# Minibinder variants against a DUF2795 domain-containing protein

The target was a DUF2795 domain-containing protein from Methanomicrobiales.

Target sequence: MRDAPTLVVRSMPEERPSVKGGQASAAQAASVEALSASAFQKFLGGMDYPAGKQDMISHAQKNKAPDAVIQVLEMFEDKTYHSAADVSKEFGRVK

Starting binder sequence: SHPPTKKDVRDLLRRTLDIVRVKRETGRTTLSRKELEDIREGMQNLLGLVDKDDDPVALFAAAMQIFREAI

Modelled complex:
């Protein structure tokens, strides 16, 4: 009876973000997994709120953020973020 | 239940920086040198926002998230 695991089978939706080809390699997925809230906040240093998703991506790019930071930001909902708490909550949600 | 003030944010940031300093000097931690430095720099970013932004409730929540990494 060892071959019949009792699993909560989650449905596997076919729908994913419309990202194609090589966006998240295994190395980048591991880098996203290792990204801490403190490192993330470091690369958003000097950010002015309120800010949109694209504003934060542009800012992180100017700070020469590693790809892991950009990938996390791309997972953020496309809305206006009004505080560091909004951003930190969304970071915890997507990571 | 009282909303955090700017003083509460600064106190939390200062306490976190002290924790990091002690852990770095004693070595009694599972955190790497890089992780300790990231915590220090993340807290410094939030400290800059205290002087610039006037939303201490939001800043306190963000500081708590980094504080949890330090302890």
């Amino acid at each position: 009876m060892r071959d019949a695991p009792t699993l909560v089978v989650r449905s596997m939706p076919e729908e994913r973000p419309s990202v194609k080809g090589g966006q998240a390699s295994a190395a980048q997925a591991a880098s996203v997994e290792a990204l801490s809230a403190s490192a993330f906040q470091k690369f958003l240093g000097g950010m002015d709120y309120p800010a949109g998703k694209q504003d934060m991506i542009s800012h992180a790019q100017k700070n020469k953020a590693p790809d892991a930071v950009i990938q996390v930001l791309e997972m953020f909902e496309d809305k206006t973020y009004h505080s560091a708490a909004d951003v930190s909550k969304e970071f915890g949600r997507v990571k | 239940s009282h909303p955090p003030t700017k003083k509460d944010v600064r106190d939390l940031l200062r306490r976190t920086l002290d924790i990091v300093r002690v852990k770095r000097e004693t070595g009694r931690t599972t955190l790497s040198r890089k992780e300790l430095e990231d915590i220090r720099e993340g807290m410094q970013n939030l400290l800059g926002l205290v002087d610039k932004d006037d939303d201490p409730v939001a800043l306190f929540a963000a500081a708590m998230q980094i504080f949890r990494e330090a302890i």

All structures and binding outcomes were computed predictions, and none was checked by experiment.

## Round 1: D38N/I39Y

In binder helix 2, D38 formed a salt bridge with target K42 and touched target A39, while I39 rested against target S38. The pair was predicted to diminish binding. No reliable pose emerged, possibly because of the lost charge, the bulky tyrosine or both.

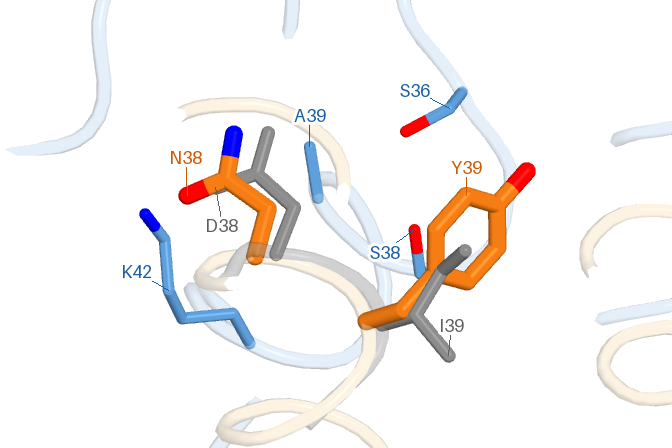
D38N/I39Y on the earlier pose near target S38, A39 and K42, with old side chains gray, new ones orange and target residues blue. The close-ups each come from a single predicted structure, whose polar contacts are dashed; a bond that most other predictions lack is treated as absent in the text.

## Round 2: Q65L/E69R

In binder helix 3, Q65 hydrogen-bonded to target S88, and E69 to target S38 and the backbone of A37 and S38. Replacing both was predicted to destabilize the complex. The variant could not be placed confidently. A long, positive arginine may have suited that backbone poorly, but neither replacement was tested alone.

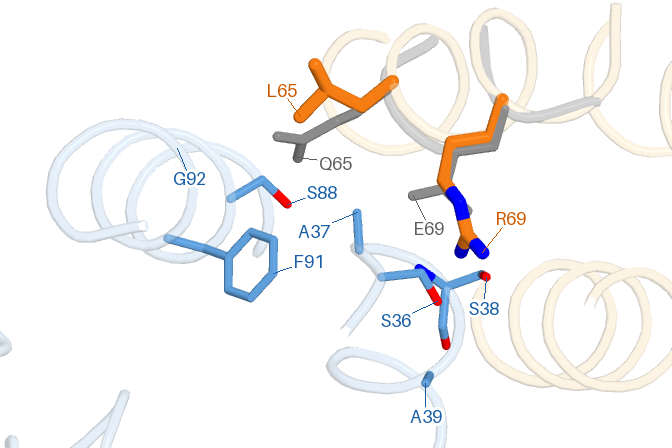
Q65L/E69R on the earlier pose near target A37, S38 and S88.

## Round 3: E41D

Binder E41, in helix 2, lay against target K42. Shortening it was predicted to boost binding, and E41D was carried forward. Aspartate kept the same contact, perhaps holding its negative charge near the lysine with less flexibility.

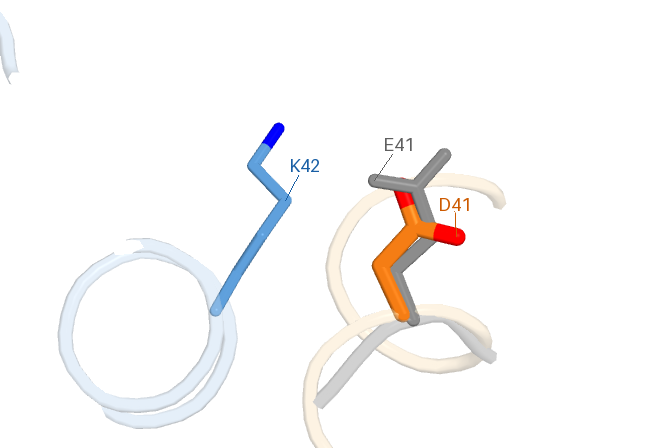
E41D beside target K42.

## Round 4: M43S

Binder M43, also in helix 2, had no consistent contact with the target. Serine was predicted to stabilize the complex greatly and was retained. It made no steady contact either, although binder L46 regained its packing against target Q41 and binder Q65 lost its bond to target S88. The effect was probably indirect, perhaps through how the binder's helices settled together.

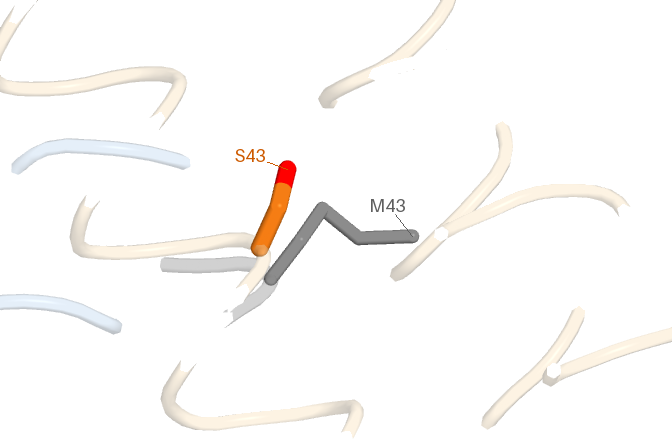
M43S, with no target residue close enough to be drawn.

## Round 5: L49Q/D51P

Near the end of binder helix 2, L49 touched target A84, while D51 had no steady target partner. Together the replacements were predicted to boost binding, and both were kept. Binder Q49 still touched target A84, met target Y49 and hydrogen-bonded to the backbone of target M47. Its amide plausibly helped, since leucine's side chain cannot form that bond, but the proline may have contributed without contacting the target.

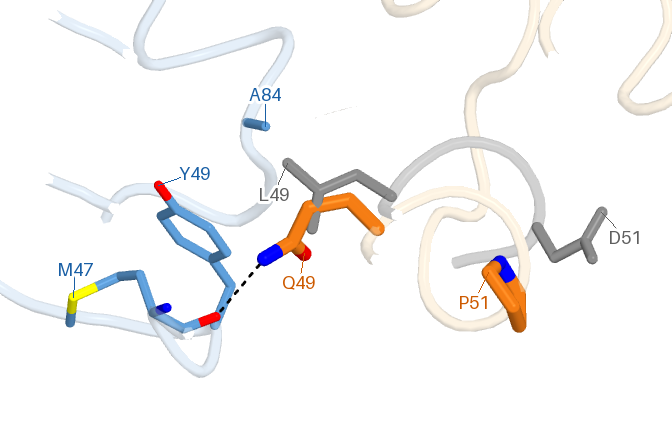
L49Q/D51P with target M47, Y49 and A84.

## Round 6: L46E

Binder L46, in helix 2, was packed against target Q41. Glutamate here was predicted to diminish binding sharply. The binder had no dependable pose, suggesting that a charge was costly where a nonpolar side chain had covered the target.

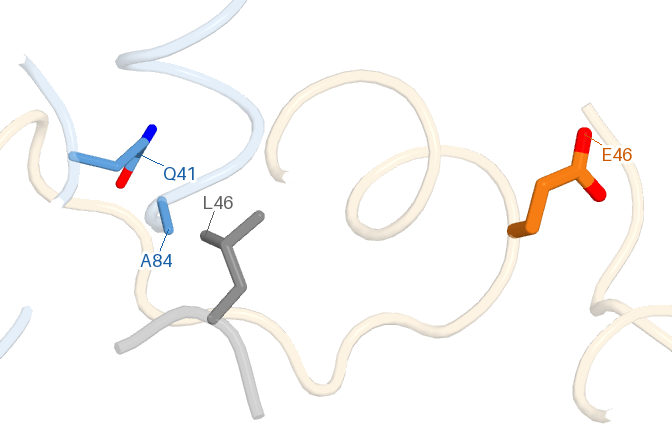
L46E on the earlier pose near target Q41 and A84.

## Round 7: D41Y/I66E

In the best design so far, D41 formed a salt bridge with target K42, and I66 in helix 3 leaned on target S38 and Q41. The combination was predicted to destabilize the complex severely, and its geometry was uncertain. Losing the ion pair or burying a new charge could each have been responsible.

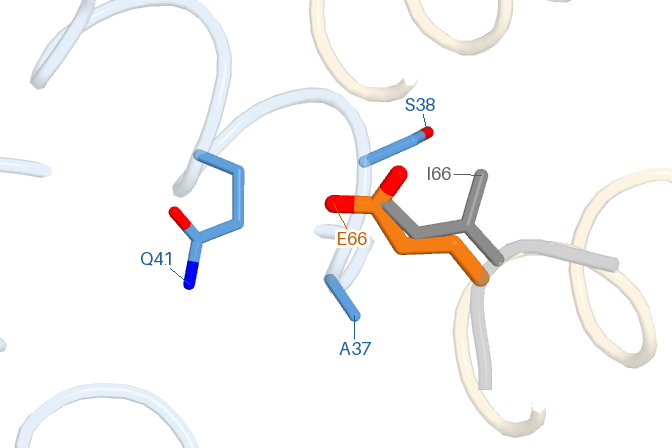
I66E on the earlier pose near target A37, S38 and Q41.

## Round 8: Q49Y/D53Y

Binder Q49 bonded to the target M47 backbone and touched target Y49 and A84, while binder loop residue D53 grazed target S83, A84 and A85. The two tyrosines were predicted to diminish binding. Binder Y49 preserved the glutamine's contacts, but Y53 found no steady partner. Binder N45 gained a bond to the target G46 backbone, and binder E69 met target S36, so the contacts did not readily explain the decline.

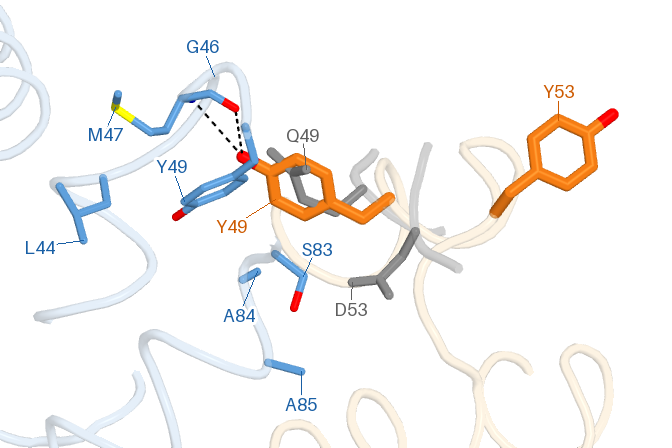
Q49Y/D53Y with target M47, Y49, S83, A84 and A85.

## Round 9: L46Y/I66A

Binder L46 and I66 both contacted target Q41, and I66 also reached target S38. Enlarging one while shrinking the other was predicted to destabilize the complex strongly. No trustworthy arrangement resulted. Tyrosine may have crowded the interface, or alanine may have left a gap.

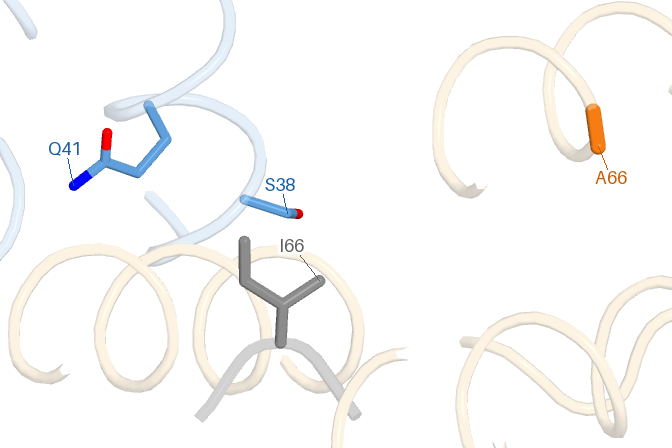
I66A on the earlier pose near target S38 and Q41.

## Round 10: D53K

Binder D53 lay at the fringe of target S83, A84 and A85. Reversing its charge was predicted to diminish binding. Lysine made no lasting contact, and binder Q49 lost its hold on target M47 and Y49. The neighbouring binder D54 bonded to target S83 and the A84 backbone, suggesting that this helix start, with its free backbone NH groups, preferred an acidic partner.

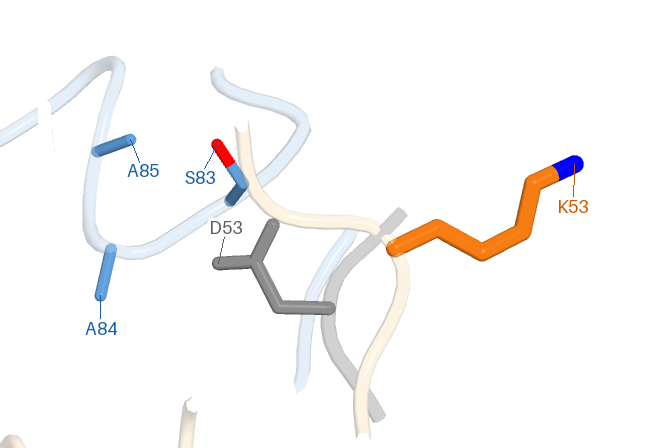
D53K beside target S83, A84 and A85.

## Round 11: I39V/E69Y

Binder I39 sat against target S38, and binder E69 bonded to that serine and the backbone of target A37 and S38. This pair was predicted to diminish binding substantially. Both new residues only brushed S38, and packing was lost between binder Q49 and target A84 and between binder I66 and target Q41. The aromatic ring may have displaced the binder, although valine's share was unresolved.

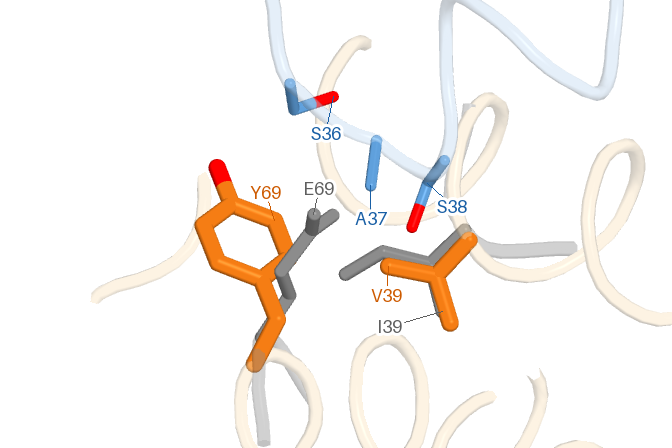
I39V/E69Y with target S36, A37 and S38.

## Round 12: D41N/E69G

Binder D41 paired with target K42, while binder E69 hydrogen-bonded to target A37 and S38. Removing both acids was predicted to destabilize the complex greatly. Asparagine still touched K42 but lacked the salt bridge, and glycine had no stable contact. Either loss could have mattered, as could glycine's tendency to loosen a helix.

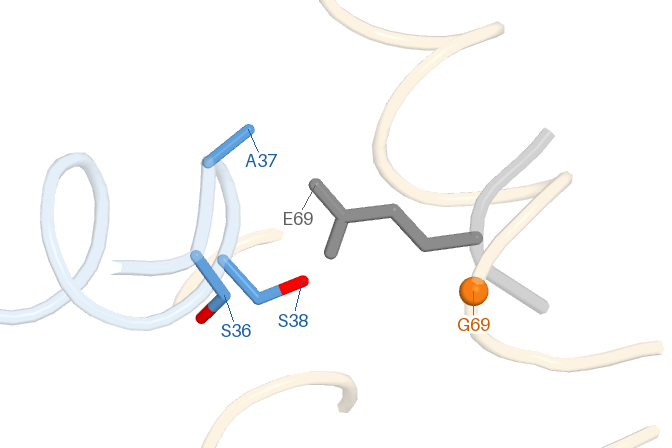
E69G beside target S36, A37 and S38.

## Round 13: I39T

Binder I39 rested on target S38. Threonine was predicted to leave binding essentially unchanged and was not adopted. It only skimmed S38, while binder E69 gained packing against target S36 and A37 and binder Q49 lost contact with target Y49. Close packing at position 39 appeared dispensable.

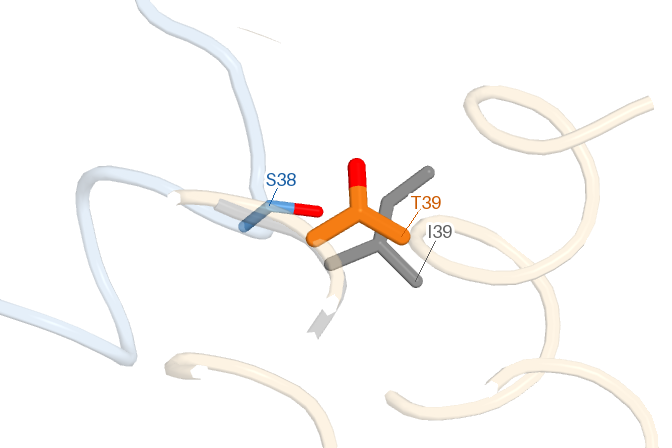
I39T beside target S38.

## Round 14: I39Y

The same binder isoleucine, next to target S38, was exchanged for tyrosine. This single replacement was predicted to diminish binding severely, and no credible pose was found. Given the tolerance for threonine, size was a likelier problem than polarity, which also fitted round 1.

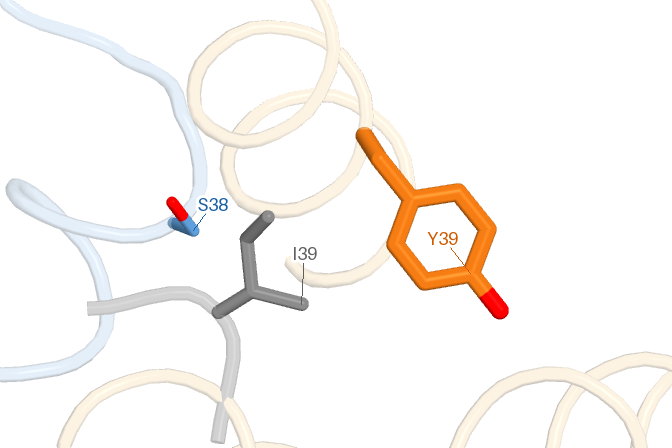
I39Y on the earlier pose near target S38.

## Round 15: E69L

Binder E69 supplied hydrogen bonds to target A37 and S38. With leucine, the predicted stability of the complex stayed about the same, and glutamate was retained. Leucine lightly touched target S36, A37 and S38, and binder Q49 lost its packing against target A84. The hydrogen bonds therefore seemed replaceable, and earlier declines may have reflected the particular substitutes or their accompanying replacements.

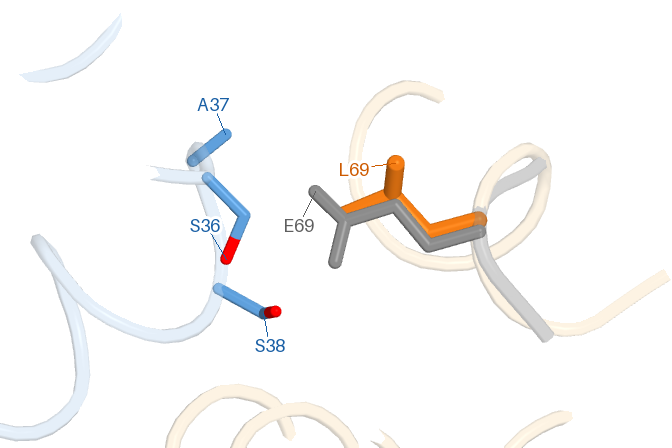
E69L beside target S36, A37 and S38.

## Round 16: I66V/E69K

Binder I66 contacted target S38 and Q41, one helical turn from the bonds between binder E69 and target A37 and S38. The two replacements were predicted to destabilize the complex markedly, leaving the binder's placement unresolved. A positive charge near the start of a target helix may have been unfavorable, as may the smaller packing surface of valine.

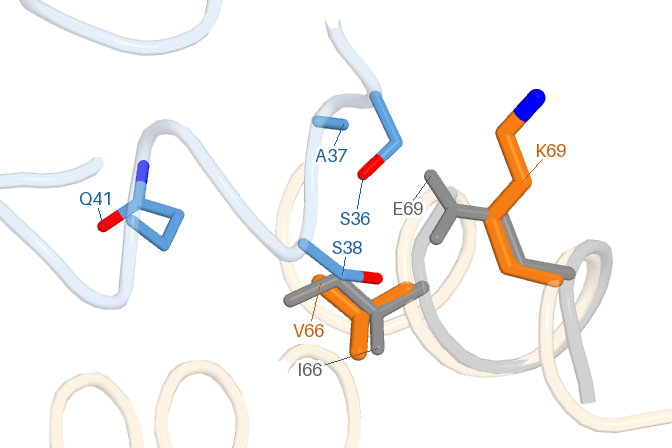
I66V/E69K on the earlier pose near target A37, S38 and Q41.

## Round 17: K34E/A62F

Binder K34, in helix 2, had no persistent target contact, and A62, in helix 3, scarcely reached target S88. The pair was predicted to boost binding and was kept. F62 packed against target A37, Q41, S88 and F91, while E34 had no steady partner.

Elsewhere, binder D53 gained bonds to target S83 and the A84 backbone. Binder N45 exchanged its bonds to target Q41 for one to the target K42 backbone, and binder I66 lost contact with Q41. The ring probably filled space left open by alanine, although its effect was not separated from the charge reversal.

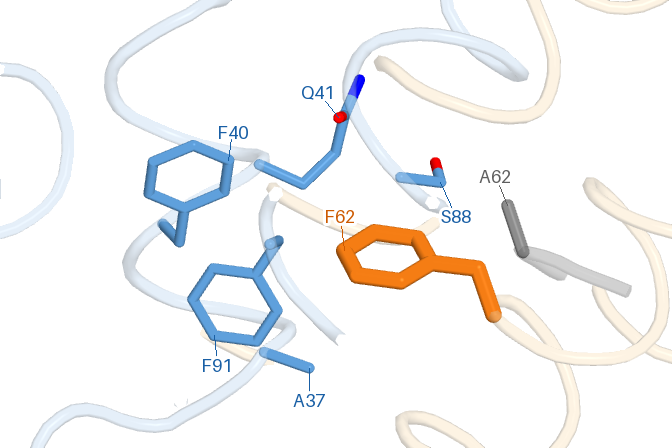
A62F among target A37, F40, Q41, S88 and F91.

## The final design and the target's preferences

The best design overall carried K34E/E41D/M43S/L49Q/D51P/A62F. These replacements were predicted to boost binding greatly over the start, with a confidently modelled interface.

Final binder sequence: SHPPTKKDVRDLLRRTLDIVRVKRETGRTTLSREELEDIRDGSQNLLGQVPKDDDPVALFAFAMQIFREAI

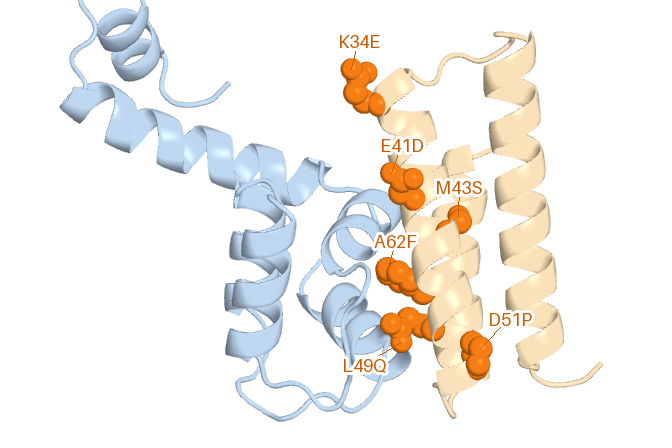
The final complex, with the target pale blue, the binder pale orange and side chains that differ from the start as orange spheres.

The predictions favored a nonpolar centre on binder helices 2 and 3: L46 against target Q41, I66 against target A37 and S38, and an aromatic ring at 62, introduced together with E34, reaching target F91. Binder position 39 suited a compact side chain, either isoleucine or threonine. Serine was strongly preferred to methionine at binder position 43, despite making no steady target contact.

Around that centre, the predictions favored acids and amides. Binder D38 and D41 paired with target K42, and binder D55 with target K89. Binder N45, Q49, D53 and E69 hydrogen-bonded to the target backbone, although leucine served about equally well at 69.

The clearest binder choices to avoid, each disfavored on its own, were tyrosine at 39, glutamate at 46 and lysine at 53. On the weaker evidence of paired replacements, the predictions also disfavored removing the acids at 38 or 41, enlarging 46, shrinking or charging 66, and placing a positive residue, tyrosine or glycine at 69.